User: How can a nanobody grip a site where greasy side chains lie among charged ones, spread over a helix and nearby loops? The target is a UBC core domain-containing protein from Magnoliopsida.

Target: MAGRIARLRLAEERRLWRMDHPHGFVAKPETAPDGSVNLMVWHCFIPGKPASDWEGGYYPMTIHFSENYPFMPPKCKFPQGFFHPNVYPSGKVCLQSLFNQGHGWSPTITVKEILIAIPYLLDWPSPNYKAQTDSYNMYIQDNAEYRRRVRQQAEQYPAFF

Starting nanobody: EVQLLESGGGEVQPGGSLRLSCAASGFTLSDNGMSWYRQAPGKQREWVSYINTEGSAFYAESVKGRFTISRDNAKNTLYLQMSSLRAEDTAVYYCAKIDLSKSFRLLTDDSYVWGQGTLVTVKP

Structure prediction before any mutation:
């Protein structure tokens, strides 16, 4: 059946994440109203990279998996209107920007690897993938203002502790 | 008991075409998702394509638009039609079946039943 591979893979990735994950990251599958776990949607919090303009921010992100995962990449979404050159206005991350130096998506890439890569993407936008016009143009043409807006956004997403 | 046998490899000039075959035995091919992988000399094995049980096809970015995965259920055979071949497509090509009886994890080598491979050489 469609989705069996996806669910087996995600159950294993959840198990490994629960055993060991980087400090500051949260990633949990969604719980349906009937109490069942929906492995196809994960709710995450991503810490801003230390020593960057993103530091101090604690950014909510959801991950949505297709029934053909891991042979199809997931969709990662920040809140609508999230300020970043490689994030669409809807909040969807341009995943090509995470893999611009490799082979693109590979089914061996894990949720943990995606999550660990996100703080680096935030700090180092790819100039090759213009997902959002205003932030992209600012990043290229007025970097001082770009950095101010990033720091302003970080204040909107404070850490719980 | 489960066996996968690739064939159809060979030498080809840039821009050329080849069709790889993977004859399956010991299981019904159409009941399983099937993959093609490749391994260039000195490099790690790389995912190329996947076809699910419903016949939907998925491709690595490097081959999208040039390669087509398909199957013939009557012959229990998986295919990879390769066109517009480039030097970087030179590799041993493997078909692979996910072994759901194993500890299914991050799709490591032990998550699959592999064929022996068929060599494709694209002349420089």
């Amino acid at each position: 059946m469609a989705g069996r591979i996806a669910r087996l893979r995600l159950a294993e990735e959840r198990r490994l994440w629960r055993m060991d994950h980087p400090h500051g990251f949260v990633a949990k599958p969604e719980t349906a109203p009937d109490g069942s776990v929906n492995l196809m949607v994960w709710h995450c919090f991503i810490p801003g990279k230390p020593a960057s303009d993103w530091e101090g921010g604690y950014y909510p992100m959801t991950i949505h998996f297709s029934e053909n995962y891991p042979f199809m990449p997931p969709k990662c979404k920040f809140p609508q209107g999230f300020f970043h050159p490689n994030v669409y206005p809807s909040g969807k991350v341009c995943l090509q920007s995470l893999f611009n130096q490799g082979h693109g998506w590979s089914p061996t890439i894990t949720v943990k690897e995606i999550l660990i890569a996100i703080p680096y993407l935030l700090d180092w936008p790819s100039p090759n993938y213009k997902a959002q016009t205003d932030s992209y143009n600012m990043y290229i043409q007025d970097n001082a203002e770009y950095r101010r807006r990033v720091r302003q956004q970080a204040e909107q997403y404070p850490a719980f502790f | 008991e489960v066996q996968l046998l690739e064939s159809g490899g060979g030498e080809v000039q840039p821009g050329g075409s080849l069709r790889l075959s993977c004859a399956a035995s010991g299981f019904t091919l159409s009941d399983n998702g099937m993959s093609w992988y490749r391994q260039a000399p000195g490099k790690q094995r790389e995912w190329v394509s996947y076809i699910n049980t419903e016949g939907s096809a998925f491709y690595a970015e490097s081959v999208k638009g040039r390669f087509t995965i398909s199957r013939d259920n009557a012959k229990n055979t998986l295919y990879l039609q390769m066109s517009s071949l480039r030097a970087e497509d030179t590799a041993v090509y493997y078909c692979a079946k996910i072994d759901l009886s194993k500890s299914f994890r991050l799709l490591t080598d032990d998550s699959y039943v592999w064929g022996q491979g068929t060599l494709v050489t694209v002349k420089p």

Reply: It has to cover the nonpolar surface while accommodating the charges. All structures and outcomes here are computed predictions, not measurements. Numbering runs sequentially along each chain, without an antibody scheme.

User: The first trial is S35M/Y50L. In CDR1, S35 grazes target F71, while Y50 in CDR2 rests against it. Where does the variant land relative to the start?

Reply: Far below it in predicted binding. No reliable pose emerges, so the contacts cannot assign blame.

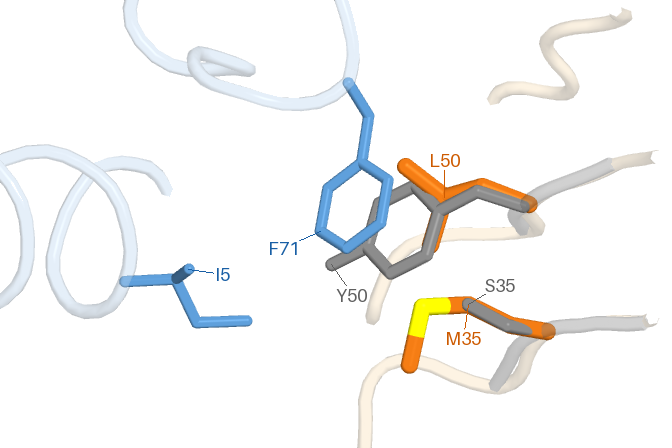
S35M/Y50L overlaid on the earlier pose, with old side chains gray, new ones orange, and target I5 and F71 blue. Throughout, dashed lines are the polar contacts of just the one model drawn; the text follows the consensus of the predictions, so the two can differ.

User: Binder E54 skims target A2, and L106 in CDR3 covers R9, E13, L16 and T110. Is E54D/L106I a better binder?

Reply: No, it is predicted to be poorer. D54 has no lasting contact, and I106 keeps only R9, adding a backbone hydrogen bond to target E12. Binder L107 leaves target F71 and P107 for the helix, suggesting that the loop shifts.

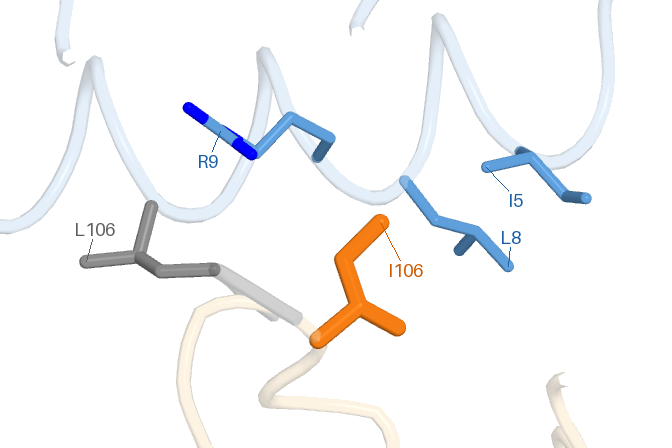
L106I near target I5, L8 and R9, with the old binder overlaid on the new pose.

User: Binder N52 hydrogen-bonds to target N68, and Y112 brushes F71. Before I order N52H/Y112I, does it hurt binding?

Reply: Yes, predicted binding suffers badly, and the pose is uncertain. Histidine may not reproduce the amide's hydrogen bond, though either mutation could be responsible.

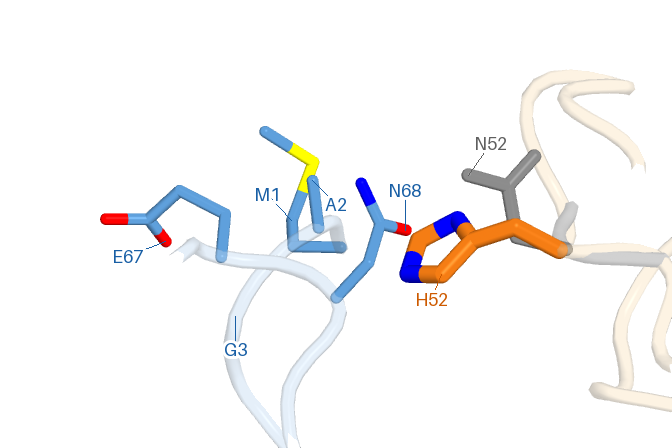
N52H overlaid on the earlier pose near target A2, E67 and N68.

User: Binder F58 lies against target N68 and M72, while L100 just reaches R4, I5 and L8. Is F58I/L100H an improvement?

Reply: No, it is a large predicted step backward, with no dependable pose to explain why.

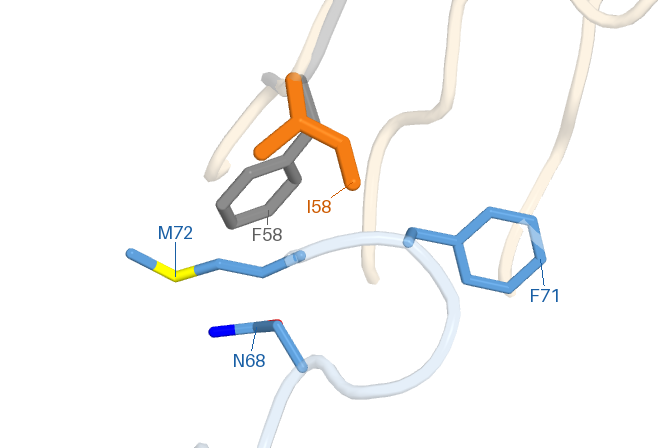
F58I overlaid on the earlier pose near target N68, F71 and M72.

User: Y50L alone replaces the ring against target F71. Does it retain, exceed or fall short of the starting binding?

Reply: It falls far short in the prediction, without a settled pose. Leucine probably cannot replace the broad contact between two aromatic rings.

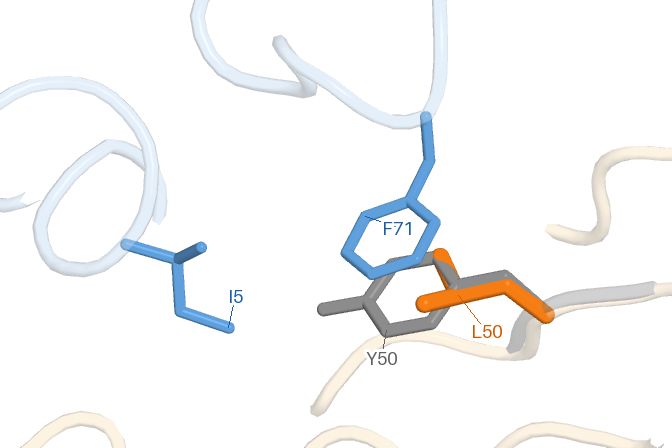
Y50L overlaid on the earlier pose near target I5 and F71.

User: In CDR3, I98 touches target I5 and F71, and L107 meets P70, F71 and P107. Where does I98W/L107M land?

Reply: Far below the start, as modelled, with no clear placement. Tryptophan may crowd the interface, but this pair does not isolate it.

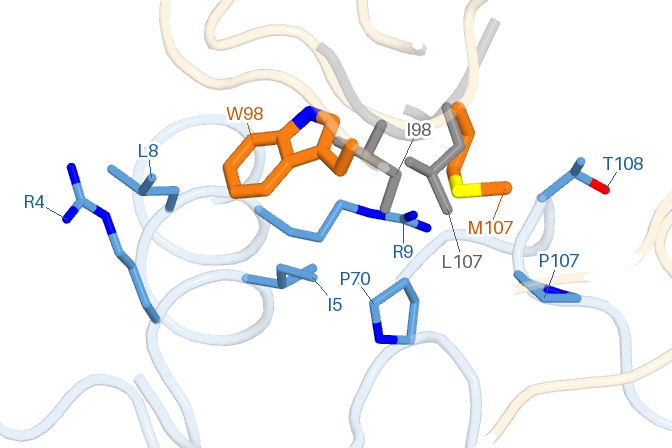
I98W/L107M near target I5, R9, P70 and P107.

User: Binder F58 contacts target N68 and M72, and F104 covers I5, L8 and R9. Does F58Y/F104I bind better?

Reply: No, weaker binding is expected. Y58 keeps both partners and adds a hydrogen bond to N68, but I104 loses R9 and binder L107 loses target P107. The lost packing may outweigh the new bond.

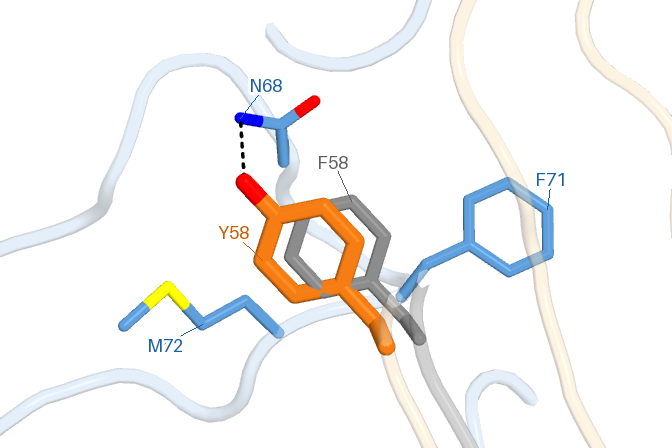
F58Y beside target N68, F71 and M72.

User: S103 in CDR3 has no consistent target contact. Does S103I hurt binding?

Reply: No, it is predicted to help, giving the best design so far. I103 meets target I5 and L8, plausibly burying greasy surface that serine cannot. Its neighbours adjust: binder L100 gains target I5 as I98 loses it, and F104 leaves L8.

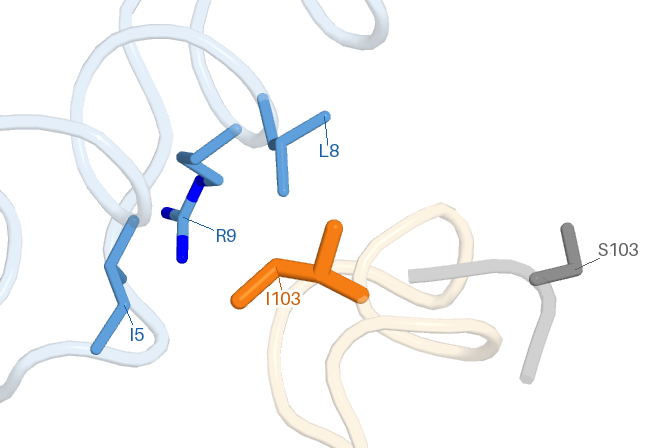
S103I near target I5, L8 and R9, with the old binder overlaid on the new pose.

User: With S103I kept, binder L100 sits against target R4, I5 and L8, and F58 against N68 and M72. Is F58Y/L100M an improvement?

Reply: No, the prediction is a big step backward. The pose is too uncertain to reveal a cause.

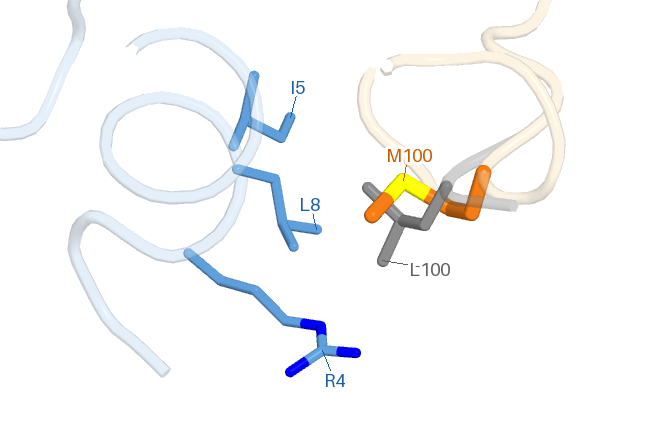
L100M beside target R4, I5 and L8.

User: Binder F104 now leans on target E12. Does F104I alone retain, exceed or fall short of the best design so far?

Reply: Its predicted binding falls short. I104 hardly reaches E12, suggesting that the ring's length matters.

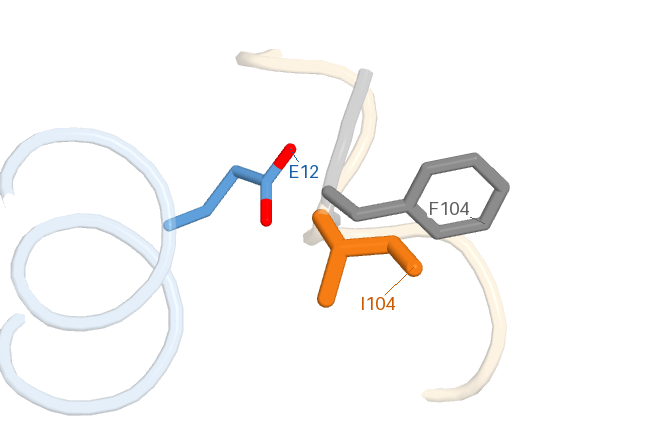
F104I beside target E12.

User: Binder F104 touches target E12, and L106 spans R9, E12, E13 and L16. Where does F104Y/L106Y land?

Reply: Far below the best design so far, by prediction. Y104 only grazes E12, while Y106 contacts target R9, E13, L16 and T110. The bulkier residue at 106 might displace the loop, but the contacts do not explain so large a drop.

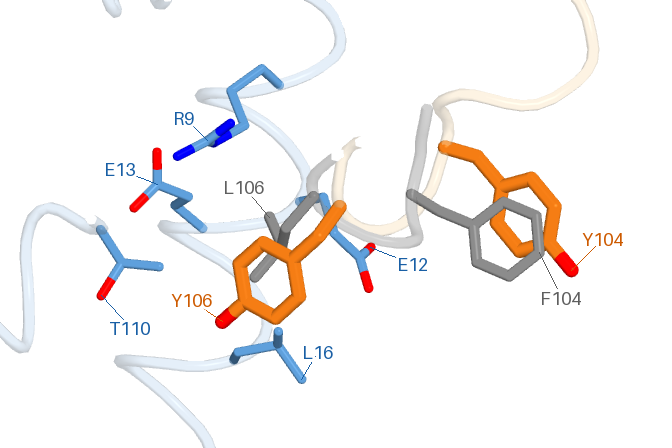
F104Y/L106Y near target R9, E12, E13, L16 and T110.

User: Is I103V/L106Y a better binder? It changes that same leucine and the isoleucine on target I5 and L8.

Reply: No, it is modelled as much poorer, without a trustworthy pose. L106Y appears in both of these setbacks, which is suggestive but not proof.

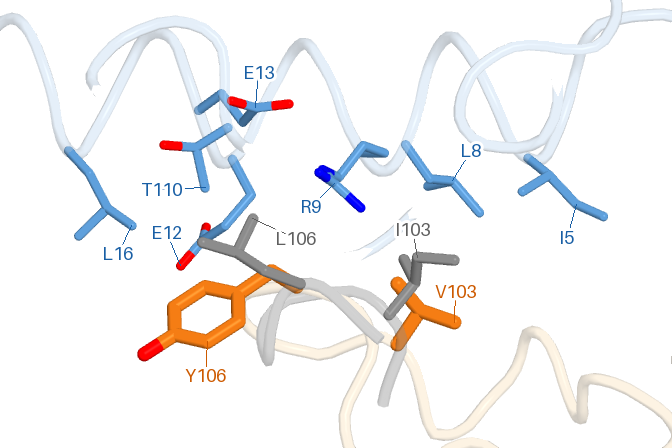
I103V/L106Y near target I5, L8, R9, E12 and L16.

User: Binder F104 rests on target E12, and L107 on P70 and F71. Would F104Y/L107F hurt binding?

Reply: No, predicted binding improves, and both mutations carry forward. Y104 keeps E12, while F107 holds P70 and F71 and adds target I5, R9 and P107. Binder L106 loses target E13 and L16. The larger ring at 107 plausibly bridges helix and loops, although neither mutation is isolated.

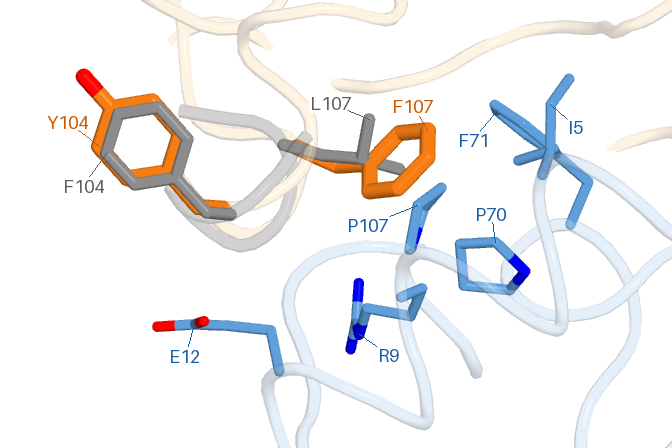
F104Y/L107F among target I5, R9, E12, P70, F71 and P107.

User: Binder I103 now covers target I5, L8 and R9, and Y112 skims F71. Is I103M/Y112I an improvement?

Reply: No, it is a major predicted setback, with no convincing pose. Y112I again accompanies a large loss, so that tyrosine may matter more than its light contact suggests.

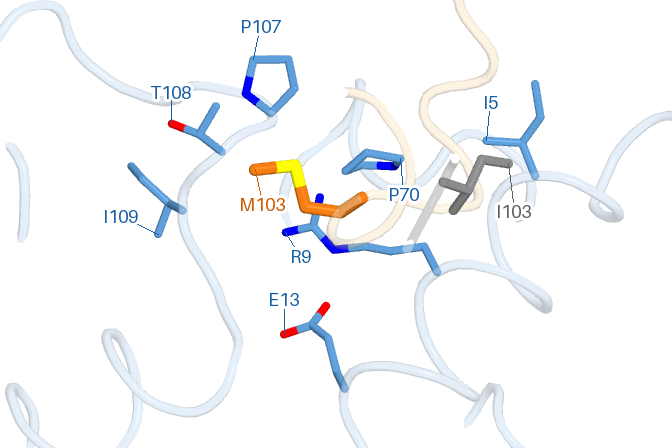
I103M overlaid on the earlier pose near target I5, R9, P70 and P107.

User: Binder L106 touches target R9 and E12, and Y112 still brushes F71. Does L106M/Y112Q retain, exceed or fall short of the best design so far?

Reply: It falls far short in computed binding. M106 keeps only R9, and Q112 has no stable contact. Binder I103 also loses target R9, and F107 loses target P107, so the pair may loosen CDR3 more widely.

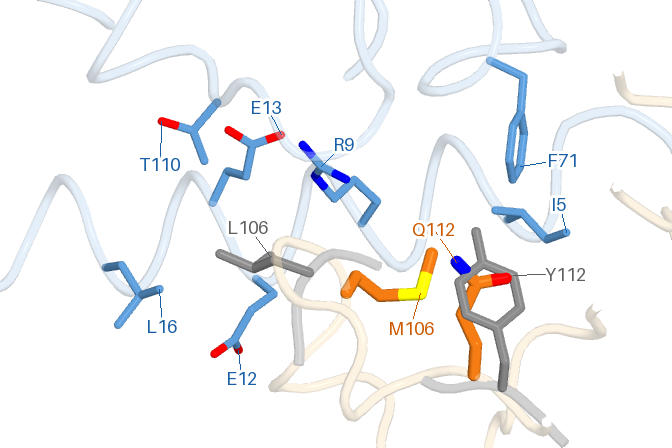
L106M/Y112Q near target R9, E12 and F71.

User: Binder I98 lies against target F71. Where does I98W land alone?

Reply: Far below the best design so far in the prediction, and its pose is unresolved. There is probably too little room for tryptophan.

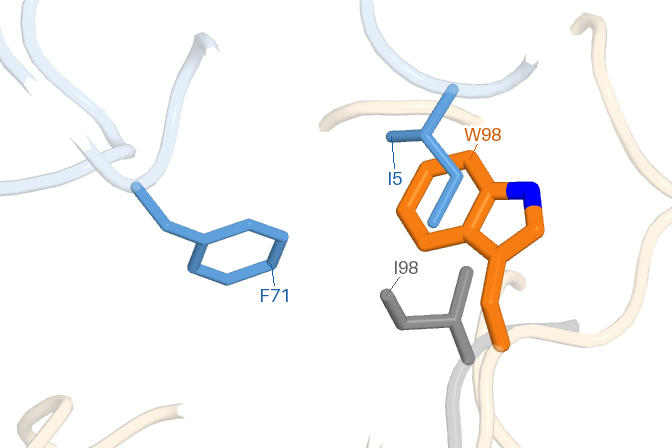
I98W beside target I5 and F71.

User: Binder F58 contacts target N68 and M72, and L100 touches I5. Is F58N/L100E a better binder?

Reply: Yes, it is predicted to be better, and both mutations stay. N58 keeps both partners and hydrogen-bonds to N68. E100 lies along target R4, I5 and L8, forming a salt bridge with R4. Binder Y50 and N52 also settle against N68, though I98 loses target F71 and I103 loses I5. Matching polar partners probably helps, but the credit cannot be divided.

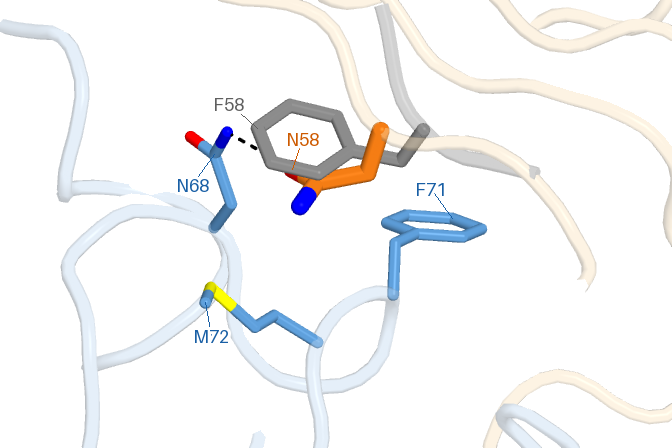
F58N beside target N68, F71 and M72.

User: Which design is best overall?

Reply: The one carrying F58N/L100E/S103I/F104Y/L107F, with a confidently modelled interface and far better predicted binding than the start.

Its sequence: EVQLLESGGGEVQPGGSLRLSCAASGFTLSDNGMSWYRQAPGKQREWVSYINTEGSANYAESVKGRFTISRDNAKNTLYLQMSSLRAEDTAVYYCAKIDESKIYRLFTDDSYVWGQGTLVTVKP

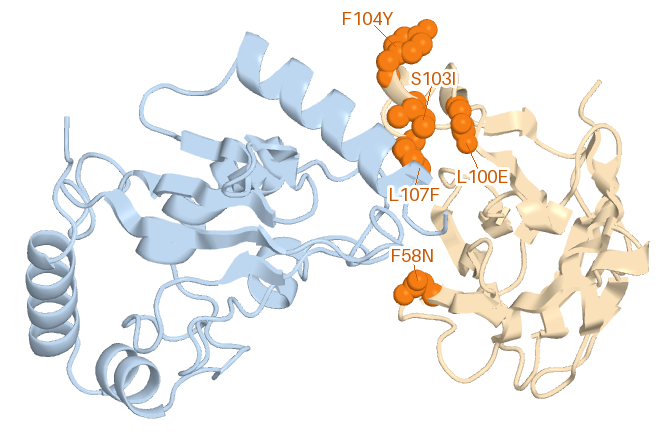
The final complex, with the target pale blue, the binder pale orange and changed side chains as orange spheres.

User: What does this target want from a binder?

Reply: The predictions favor an aromatic cluster around target F71, built from binder W47, Y50, F107 and Y112. Along the target helix, they favor branched nonpolar side chains at binder I98, I103 and L106, and a ring at 104 against target E12. Around that core, they favor polar partners: binder N52, S56 and N58 hydrogen-bond to target N68, and binder E100 pairs with target R4.

Single mutations argue against leucine at binder position 50, tryptophan at 98 and isoleucine at 104. Paired mutations suggest, less certainly, leaving N52, L106 and Y112 alone.